# Refining an antibody against a DnaB-like helicase domain

The antibody Fv studied here covered the end of a helix, the loop that follows it and a neighbouring, largely hydrophobic patch on a DnaB-like helicase N-terminal domain-containing protein from Acinetobacter baumannii. All structures and binding outcomes were predicted, with no affinity measurements behind them.

Target sequence: MNYLHSVPTEQGVLVSLLSLADGVDQYIQRLSRDYFSGKHQIIFDAIKAIHDRGEQIDFILVWDEIKKNPLNLHHIDEQYMLTLNAEAPTLISTLEQHIEKLHRLMVRRK

Starting antibody: VH: EVQLVQSGGGLVKPGGSLRLSCAASGITFNVIGSSWVRQAPGKGLEWVSVIYRFGITTYADSVKGRFTISRDNSKNTLYLQMNSLRAEDTAVYYCARRVYDEEIEKYREYWGQGTLVTVSS VL: DIQMTQSPSSLSASVGDRVTITCRASQSIGNYLNWYQQKPGKAPKLLIYAASNLQSGVPSRFSGSGSETEFTLTISSLHPDDFATYYCQQYSKNLRLTFGQGTKVEIK

A model of the two together, with the target as the first chain:
Amino acid sequence: MNYLHSVPTEQGVLVSLLSLADGVDQYIQRLSRDYFSGKHQIIFDAIKAIHDRGEQIDFILVWDEIKKNPLNLHHIDEQYMLTLNAEAPTLISTLEQHIEKLHRLMVRRK
Amino acid sequence: EVQLVQSGGGLVKPGGSLRLSCAASGITFNVIGSSWVRQAPGKGLEWVSVIYRFGITTYADSVKGRFTISRDNSKNTLYLQMNSLRAEDTAVYYCARRVYDEEIEKYREYWGQGTLVTVSS
Amino acid sequence: DIQMTQSPSSLSASVGDRVTITCRASQSIGNYLNWYQQKPGKAPKLLIYAASNLQSGVPSRFSGSGSETEFTLTISSLHPDDFATYYCQQYSKNLRLTFGQGTKVEIK
């Protein structure tokens, strides 16, 4: 457990990437797995993999992507993905500010 | 101001169908999830169904296969299609919506006024 | 499904009393628990989400605590407006929701 992470901010950013139709490219290119911790890195890697193939990012496809590597299932389960869908804030007008927060936390960890 | 206005209730015979509606006003479309909750006369609250922002739906076992939750975002309206109704479905049905208010950085939850459904011969 | 058991089923209290209501889950639900207040003839009102977070507009005399399987709603000093039925609700597993059976708080 690391006090230099904000779990709610990471959750909000990840869910917001799934909610964007246009413009998601600019955010995915700014982010890296180092912005996130633990199971959130696995989720981001899946989002990025789908995006890098030119496919449309969607919640179900992200879970399918995670499952392609069985080792991921030691760290994240479907229930967590469902809970994330149910509880994480959708960040539209404040997404930039939250990404900047994740960046500052990442820098402090180094 | 936020209002959820429900309609579509009433008396129906066993085996019949009804569609409940829940129209929202004053809410932006930043909805995390929308749900139906029922309360039989003199009884506690029972969750019926939920639809989440990415379209995932779940149902209580007692209604699965008979009830369908849906929404029409262009009309800002939530629906519950109830088929094969039974006497035990008699209840006041509430709709609820959960949103995230970015301005105050808090969740909000809004409820409709309730609609009575009576299933009786 | 996860069973939610509230205790007590009812209680009588006077204005100014401290009131404690408990909710026990049949399996661990982390902190994914809400508390609701319902008055006769009215829709439920969310008081507390994620076990301990006070909803906007809810008086600070309400508080929630607990995690995993055991949760508590406390009203530090009961007001006339607080006579109602209180429900806990879990939202932890398979996106399915379960309410407790309710706790009726009545005027002594």

Residues are numbered sequentially along each chain, not by an antibody scheme. Each round changed the baseline, the best design up to that point, and was compared with it.

## Round 1: Heavy-chain 52 and light-chain 91

Changing heavy-chain tyrosine 52 to arginine and light-chain tyrosine 91 to glutamate was predicted to be severely damaging. The rings had rested against target Ala86 and Glu87, respectively, and the variant could not be placed reliably. A glutamate beside Glu87 may have been repelled, but neither change was isolated.

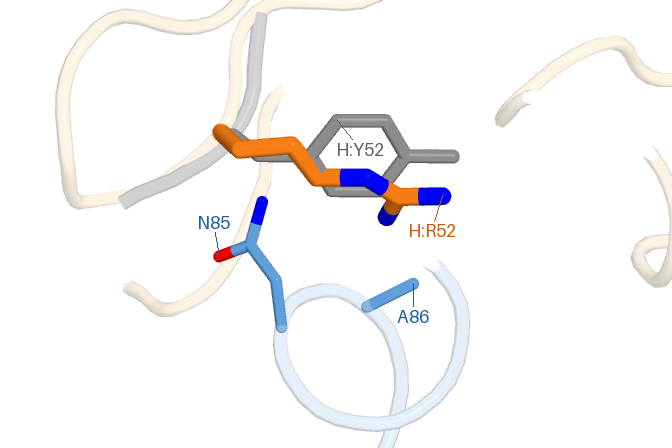
Heavy-chain tyrosine 52 to arginine, overlaid on the earlier pose near target Asn85 and Ala86, with the old side chain gray, the new one orange and target residues blue. The close-ups each come from a single predicted structure, whose polar contacts are dashed; some don't hold up in repeat predictions, and the text doesn't count them.

## Round 2: Heavy-chain 29

With heavy-chain phenylalanine 29 changed to glycine, predicted affinity increased. Neither residue, in CDR-H1, touched the target consistently. However, neighbouring Asn30 gained a hydrogen bond to the backbone of target Thr90, while heavy-chain Arg53 and Tyr107 lost packing against target Val15 and Glu87, respectively. Glycine may have let the loop settle differently. This became the baseline.

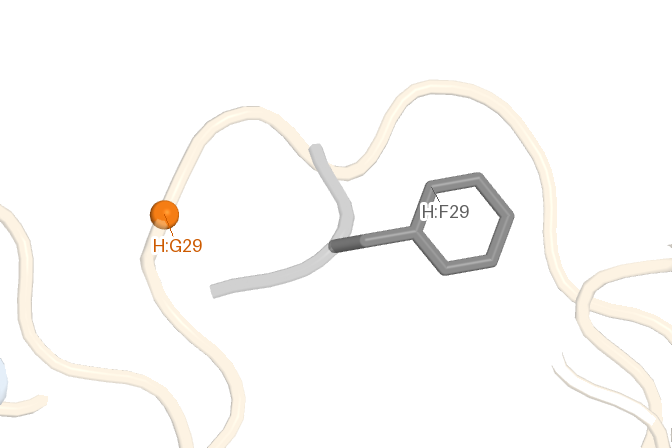
Heavy-chain phenylalanine 29 to glycine, with the old binder overlaid on the new pose and no target residue close enough to draw.

## Round 3: Heavy-chain 30

Changing heavy-chain asparagine 30 to glycine was predicted to be tolerated, with essentially unchanged affinity. Asparagine had hydrogen-bonded to target Thr90 and lain against Thr90 and Ile92, whereas glycine only grazed them. A new contact between heavy-chain Ile32 and target Ala86 may have compensated. The baseline stayed.

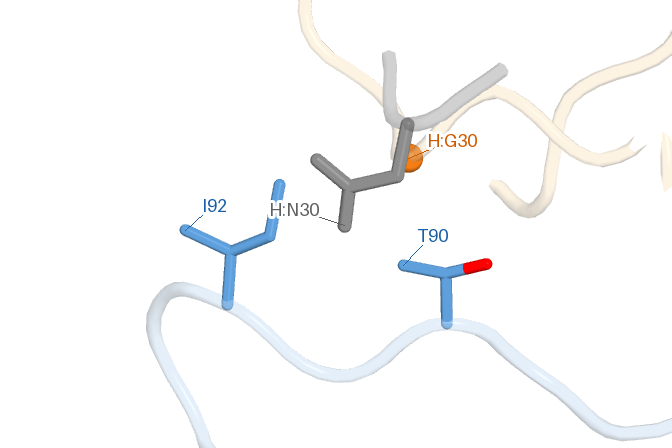
Heavy-chain asparagine 30 to glycine, beside target Thr90 and Ile92.

## Round 4: Heavy-chain 54

The change of heavy-chain phenylalanine 54 to serine was expected to give a far weaker binder. This CDR-H2 ring had nestled among target Val15, Leu18, Ser19, Phe59 and Asn85, and no dependable binding mode emerged without it. Serine was probably too small and polar to cover that patch.

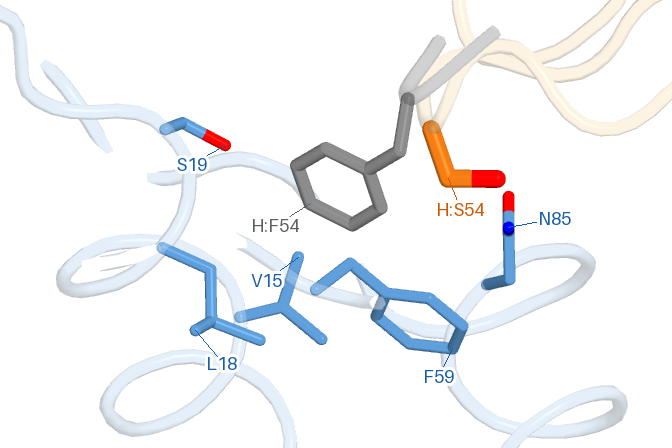
Heavy-chain phenylalanine 54 to serine, overlaid on the earlier pose among target Val15, Leu18, Ser19, Phe59 and Asn85.

## Round 5: Heavy-chain 53 and light-chain 92

After heavy-chain arginine 53 to lysine and light-chain serine 92 to tyrosine, predicted affinity decreased. Lysine kept arginine's hydrogen bonds to the backbone of target Leu84, Asn85 and Ala88 and leaned on Val15 and Asn85, but lost the bond to Thr90. Tyrosine pressed against target Gln79, which serine had only brushed. Heavy-chain Arg98 also lost its salt bridge to target Glu87. The lost polar contacts may have outweighed the added packing.

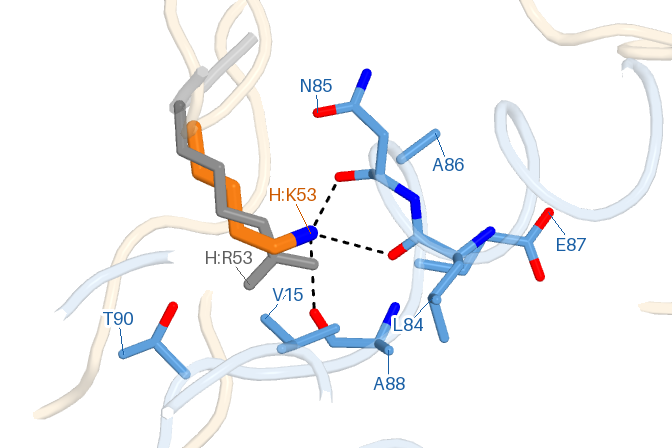
Heavy-chain arginine 53 to lysine, near target Val15, Leu84, Asn85, Ala88 and Thr90.

## Round 6: Heavy-chain 53

Changing heavy-chain arginine 53 to phenylalanine was predicted to be highly damaging, and the variant's placement was uncertain. Arginine had reached the target backbone where the helix ends, a place where exposed carbonyls typically welcome positively charged hydrogen-bond donors. A phenyl ring offers neither charge nor donors, which probably explains the loss.

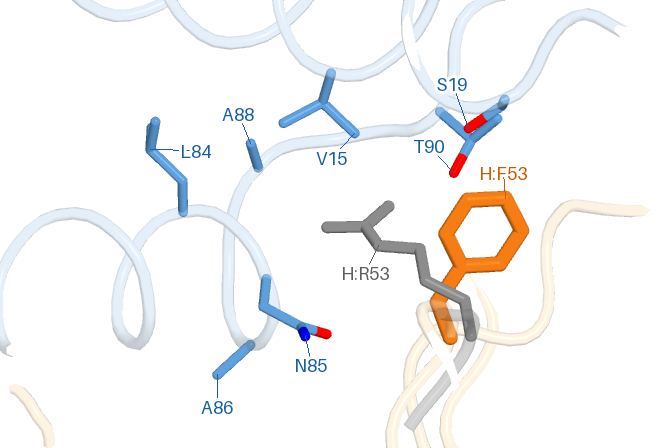
Heavy-chain arginine 53 to phenylalanine, overlaid on the earlier pose near target Leu84, Asn85, Ala88 and Thr90.

## Round 7: Heavy-chain 52

A variant changing heavy-chain tyrosine 52 to valine was predicted to bind much more weakly. Tyrosine had lain against target Asn85 and Ala86, and valine yielded no trustworthy complex. The short, branched side chain may have been unable to replace the ring's broad face.

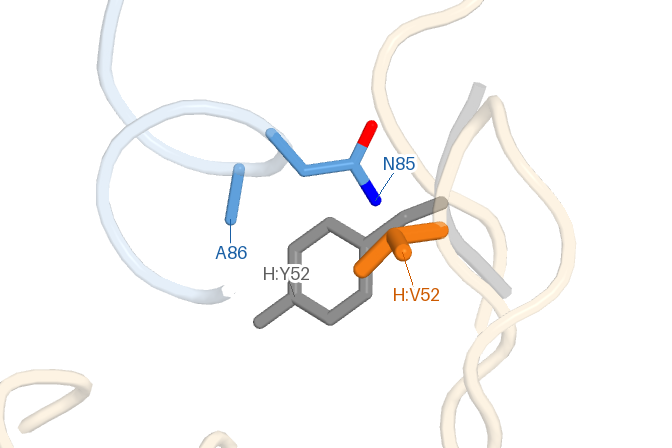
Heavy-chain tyrosine 52 to valine, beside target Asn85 and Ala86.

## Round 8: Heavy-chain 33 and light-chain 91

Together, heavy-chain glycine 33 to alanine and light-chain tyrosine 91 to arginine were predicted to be advantageous. Position 33 made no lasting target contact either way. In CDR-L3, arginine replaced tyrosine's packing against target Glu87 with a salt bridge. Heavy-chain Arg98 gained a hydrogen bond to the backbone of target Ala86, while heavy-chain Glu102 lost packing against target Ser93. Charge pairing is a plausible explanation, although alanine's share is unknown. Both changes entered the baseline.

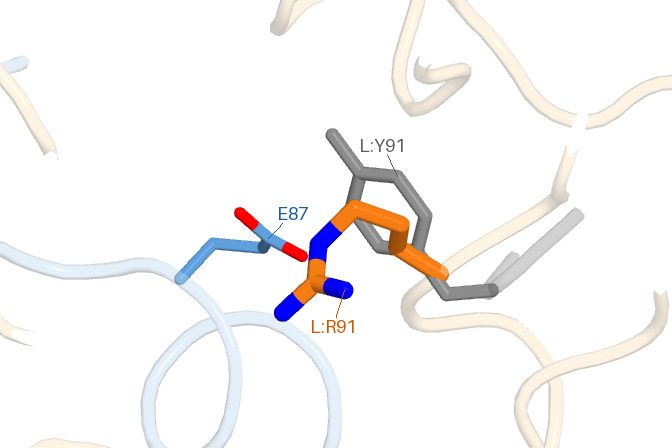
Light-chain tyrosine 91 to arginine, beside target Glu87.

## Round 9: Heavy-chain 53 and 100

Predicted affinity decreased sharply with heavy-chain arginine 53 to threonine and tyrosine 100 to histidine. No reliable pose remained. Threonine was probably too short for arginine's hydrogen bonds, but disturbing tyrosine's contact with target Pro89 could also have contributed.

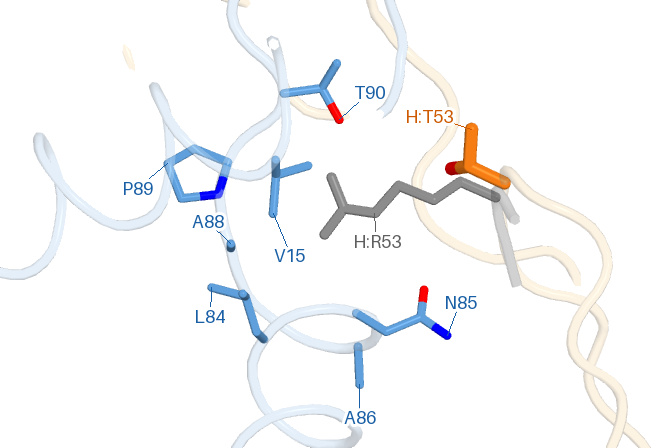
Heavy-chain arginine 53 to threonine, overlaid on the earlier pose near target Leu84, Asn85, Ala88 and Thr90.

## Round 10: Heavy-chain 53 and light-chain 91

Combining heavy-chain arginine 53 to threonine with light-chain arginine 91 to histidine gave a design expected to be a much weaker binder. Its position on the target was unresolved. Histidine, shorter and mostly neutral, would be a poor salt-bridge partner for target Glu87, so the pair likely undermined both that bridge and the bonds at the helix end.

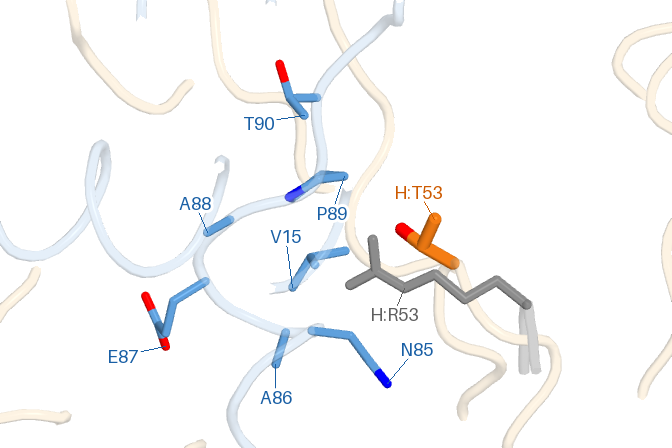
Heavy-chain arginine 53 to threonine, near target Asn85, Ala88 and Thr90.

## Round 11: Heavy-chain 30 and light-chain 95

Changing heavy-chain asparagine 30 to leucine and light-chain leucine 95 to methionine was predicted to be very damaging. The original residues had touched target Thr90 and Ile92, and target Leu82, respectively. With no credible complex to inspect, the cause remained unclear. Glycine had been tolerated at position 30, so losing asparagine's hydrogen bond seems an insufficient explanation.

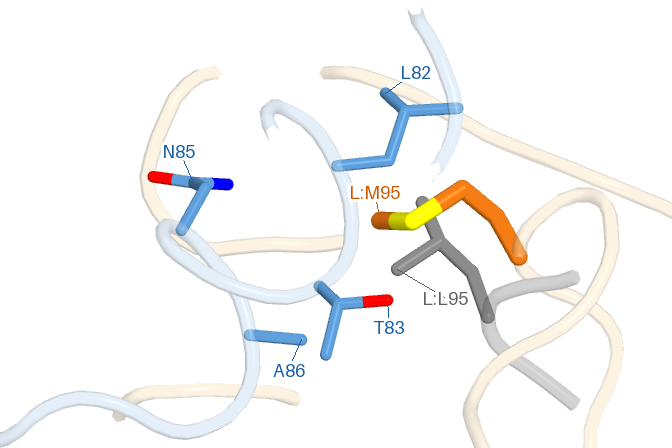
Light-chain leucine 95 to methionine, near target Leu82, Thr83, Asn85 and Ala86.

## Round 12: Heavy-chain 98

With heavy-chain arginine 98 changed to lysine, the antibody was predicted to bind more tightly. This CDR-H3 position kept its salt bridge to target Glu87 and hydrogen bond to the Ala86 backbone. Light-chain Arg91 gained packing against both residues, and heavy-chain Glu102 regained it against target Ser93, although light-chain Ser92 lost a backbone hydrogen bond to target Gln79. The slimmer lysine may have left its neighbours more room. The change was carried forward.

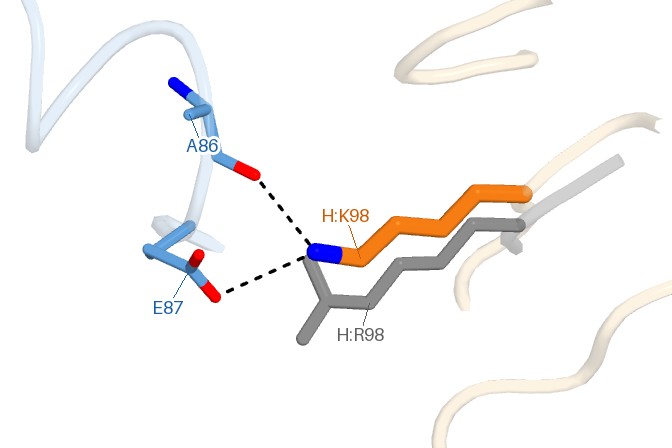
Heavy-chain arginine 98 to lysine, beside target Ala86 and Glu87.

## Round 13: Heavy-chain 52 and 54

Heavy-chain tyrosine 52 to phenylalanine, paired with phenylalanine 54 to histidine, greatly decreased predicted affinity. Both positions stayed aromatic, yet no convincing pose was found. Histidine may have been too polar for the patch around target Val15, Leu18 and Phe59, or the hydroxyl of the tyrosine beside Ala86 may have mattered.

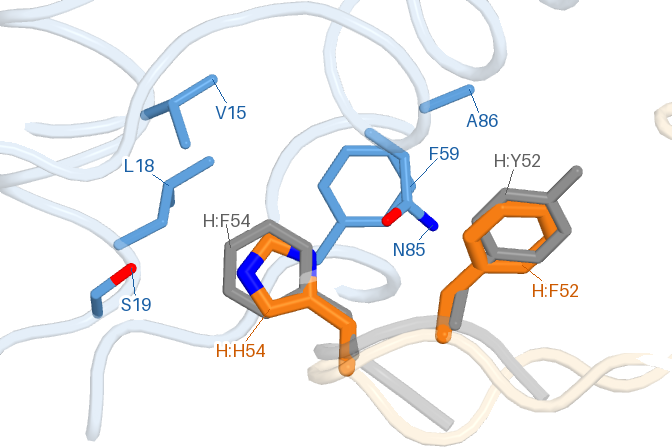
Heavy-chain phenylalanine 54 to histidine and tyrosine 52 to phenylalanine, overlaid on the earlier pose near target Val15, Leu18, Phe59 and Ala86.

## Round 14: Heavy-chain 100

Changing heavy-chain tyrosine 100 to aspartate left predicted affinity about the same. Packing against target Pro89 gave way to contact with Thr90, including hydrogen bonds to its backbone and side chain. Heavy-chain Glu102 and Ile104 gained contacts with target Thr90 and Pro8, while heavy-chain Asn30 and Glu102 lost packing against target Ile92 and Thr94. The exchanges apparently balanced, and the baseline kept tyrosine.

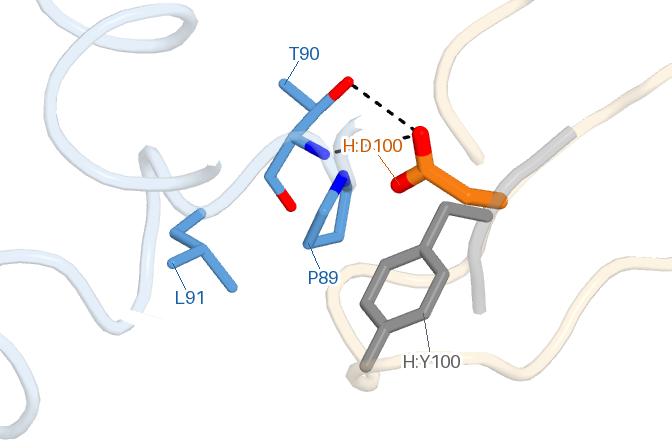
Heavy-chain tyrosine 100 to aspartate, beside target Pro89, Thr90 and Leu91.

## Round 15: Heavy-chain 52

A variant with heavy-chain tyrosine 52 changed to asparagine was predicted to bind far more weakly. It could not be positioned with confidence, and the small amide probably failed to replace the ring against target Ala86. As with valine, the effect was larger than that modest contact would suggest.

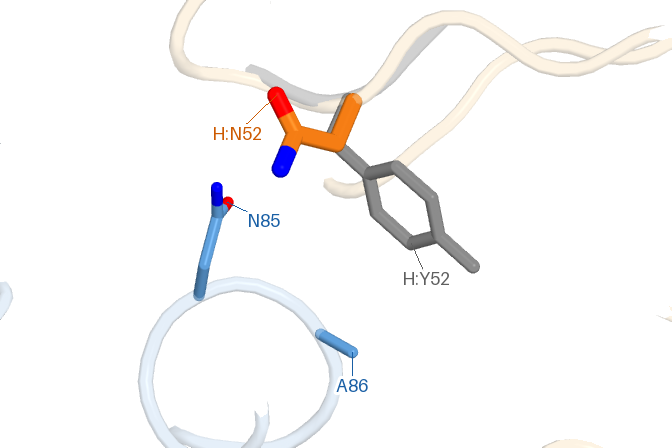
Heavy-chain tyrosine 52 to asparagine, overlaid on the earlier pose beside target Asn85 and Ala86.

## The resulting design

The best design came from round 12. It carried heavy-chain Gly29, Ala33 and Lys98 and light-chain Arg91, had a confidently modelled interface, and was predicted to bind far more tightly than the starting antibody.

Final antibody: VH: EVQLVQSGGGLVKPGGSLRLSCAASGITGNVIASSWVRQAPGKGLEWVSVIYRFGITTYADSVKGRFTISRDNSKNTLYLQMNSLRAEDTAVYYCARKVYDEEIEKYREYWGQGTLVTVSS VL: DIQMTQSPSSLSASVGDRVTITCRASQSIGNYLNWYQQKPGKAPKLLIYAASNLQSGVPSRFSGSGSETEFTLTISSLHPDDFATYYCQQRSKNLRLTFGQGTKVEIK

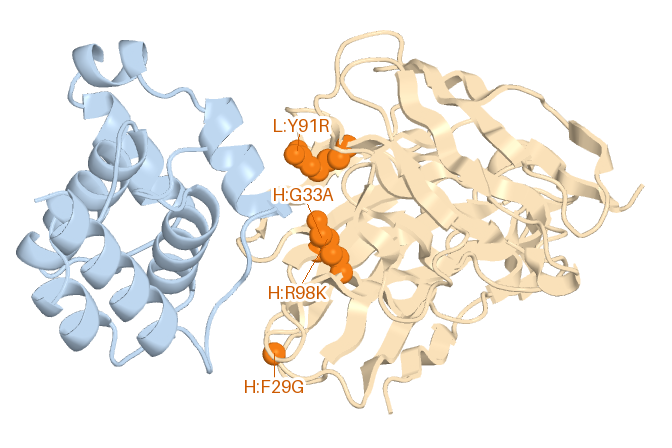
The final complex, with the target pale blue, the antibody pale orange and side chains that differ from the start as orange spheres.

## What this target wants

The predictions favored three heavy-chain CDR-H2 anchors: Tyr52 against target Ala86, Arg53 donating hydrogen bonds to the helix end and Thr90, and Phe54 covering the hydrophobic patch around Val15, Leu18 and Phe59. They also favored positive charge around target Glu87, supplied by heavy-chain Lys98 and light-chain Arg91, the latter introduced alongside heavy-chain Ala33.

Heavy-chain Glu102 hydrogen-bonded along target Ile92 to Thr94, but was never varied. Glycine was preferred to phenylalanine at heavy-chain 29, apparently indirectly, while heavy-chain 30 tolerated glycine and 100 tolerated aspartate.

The predictions argued against small side chains at heavy-chain 52 or 54, against uncharged replacements at 53 and, less certainly because it was tested only in a pair, against an acidic residue facing target Glu87.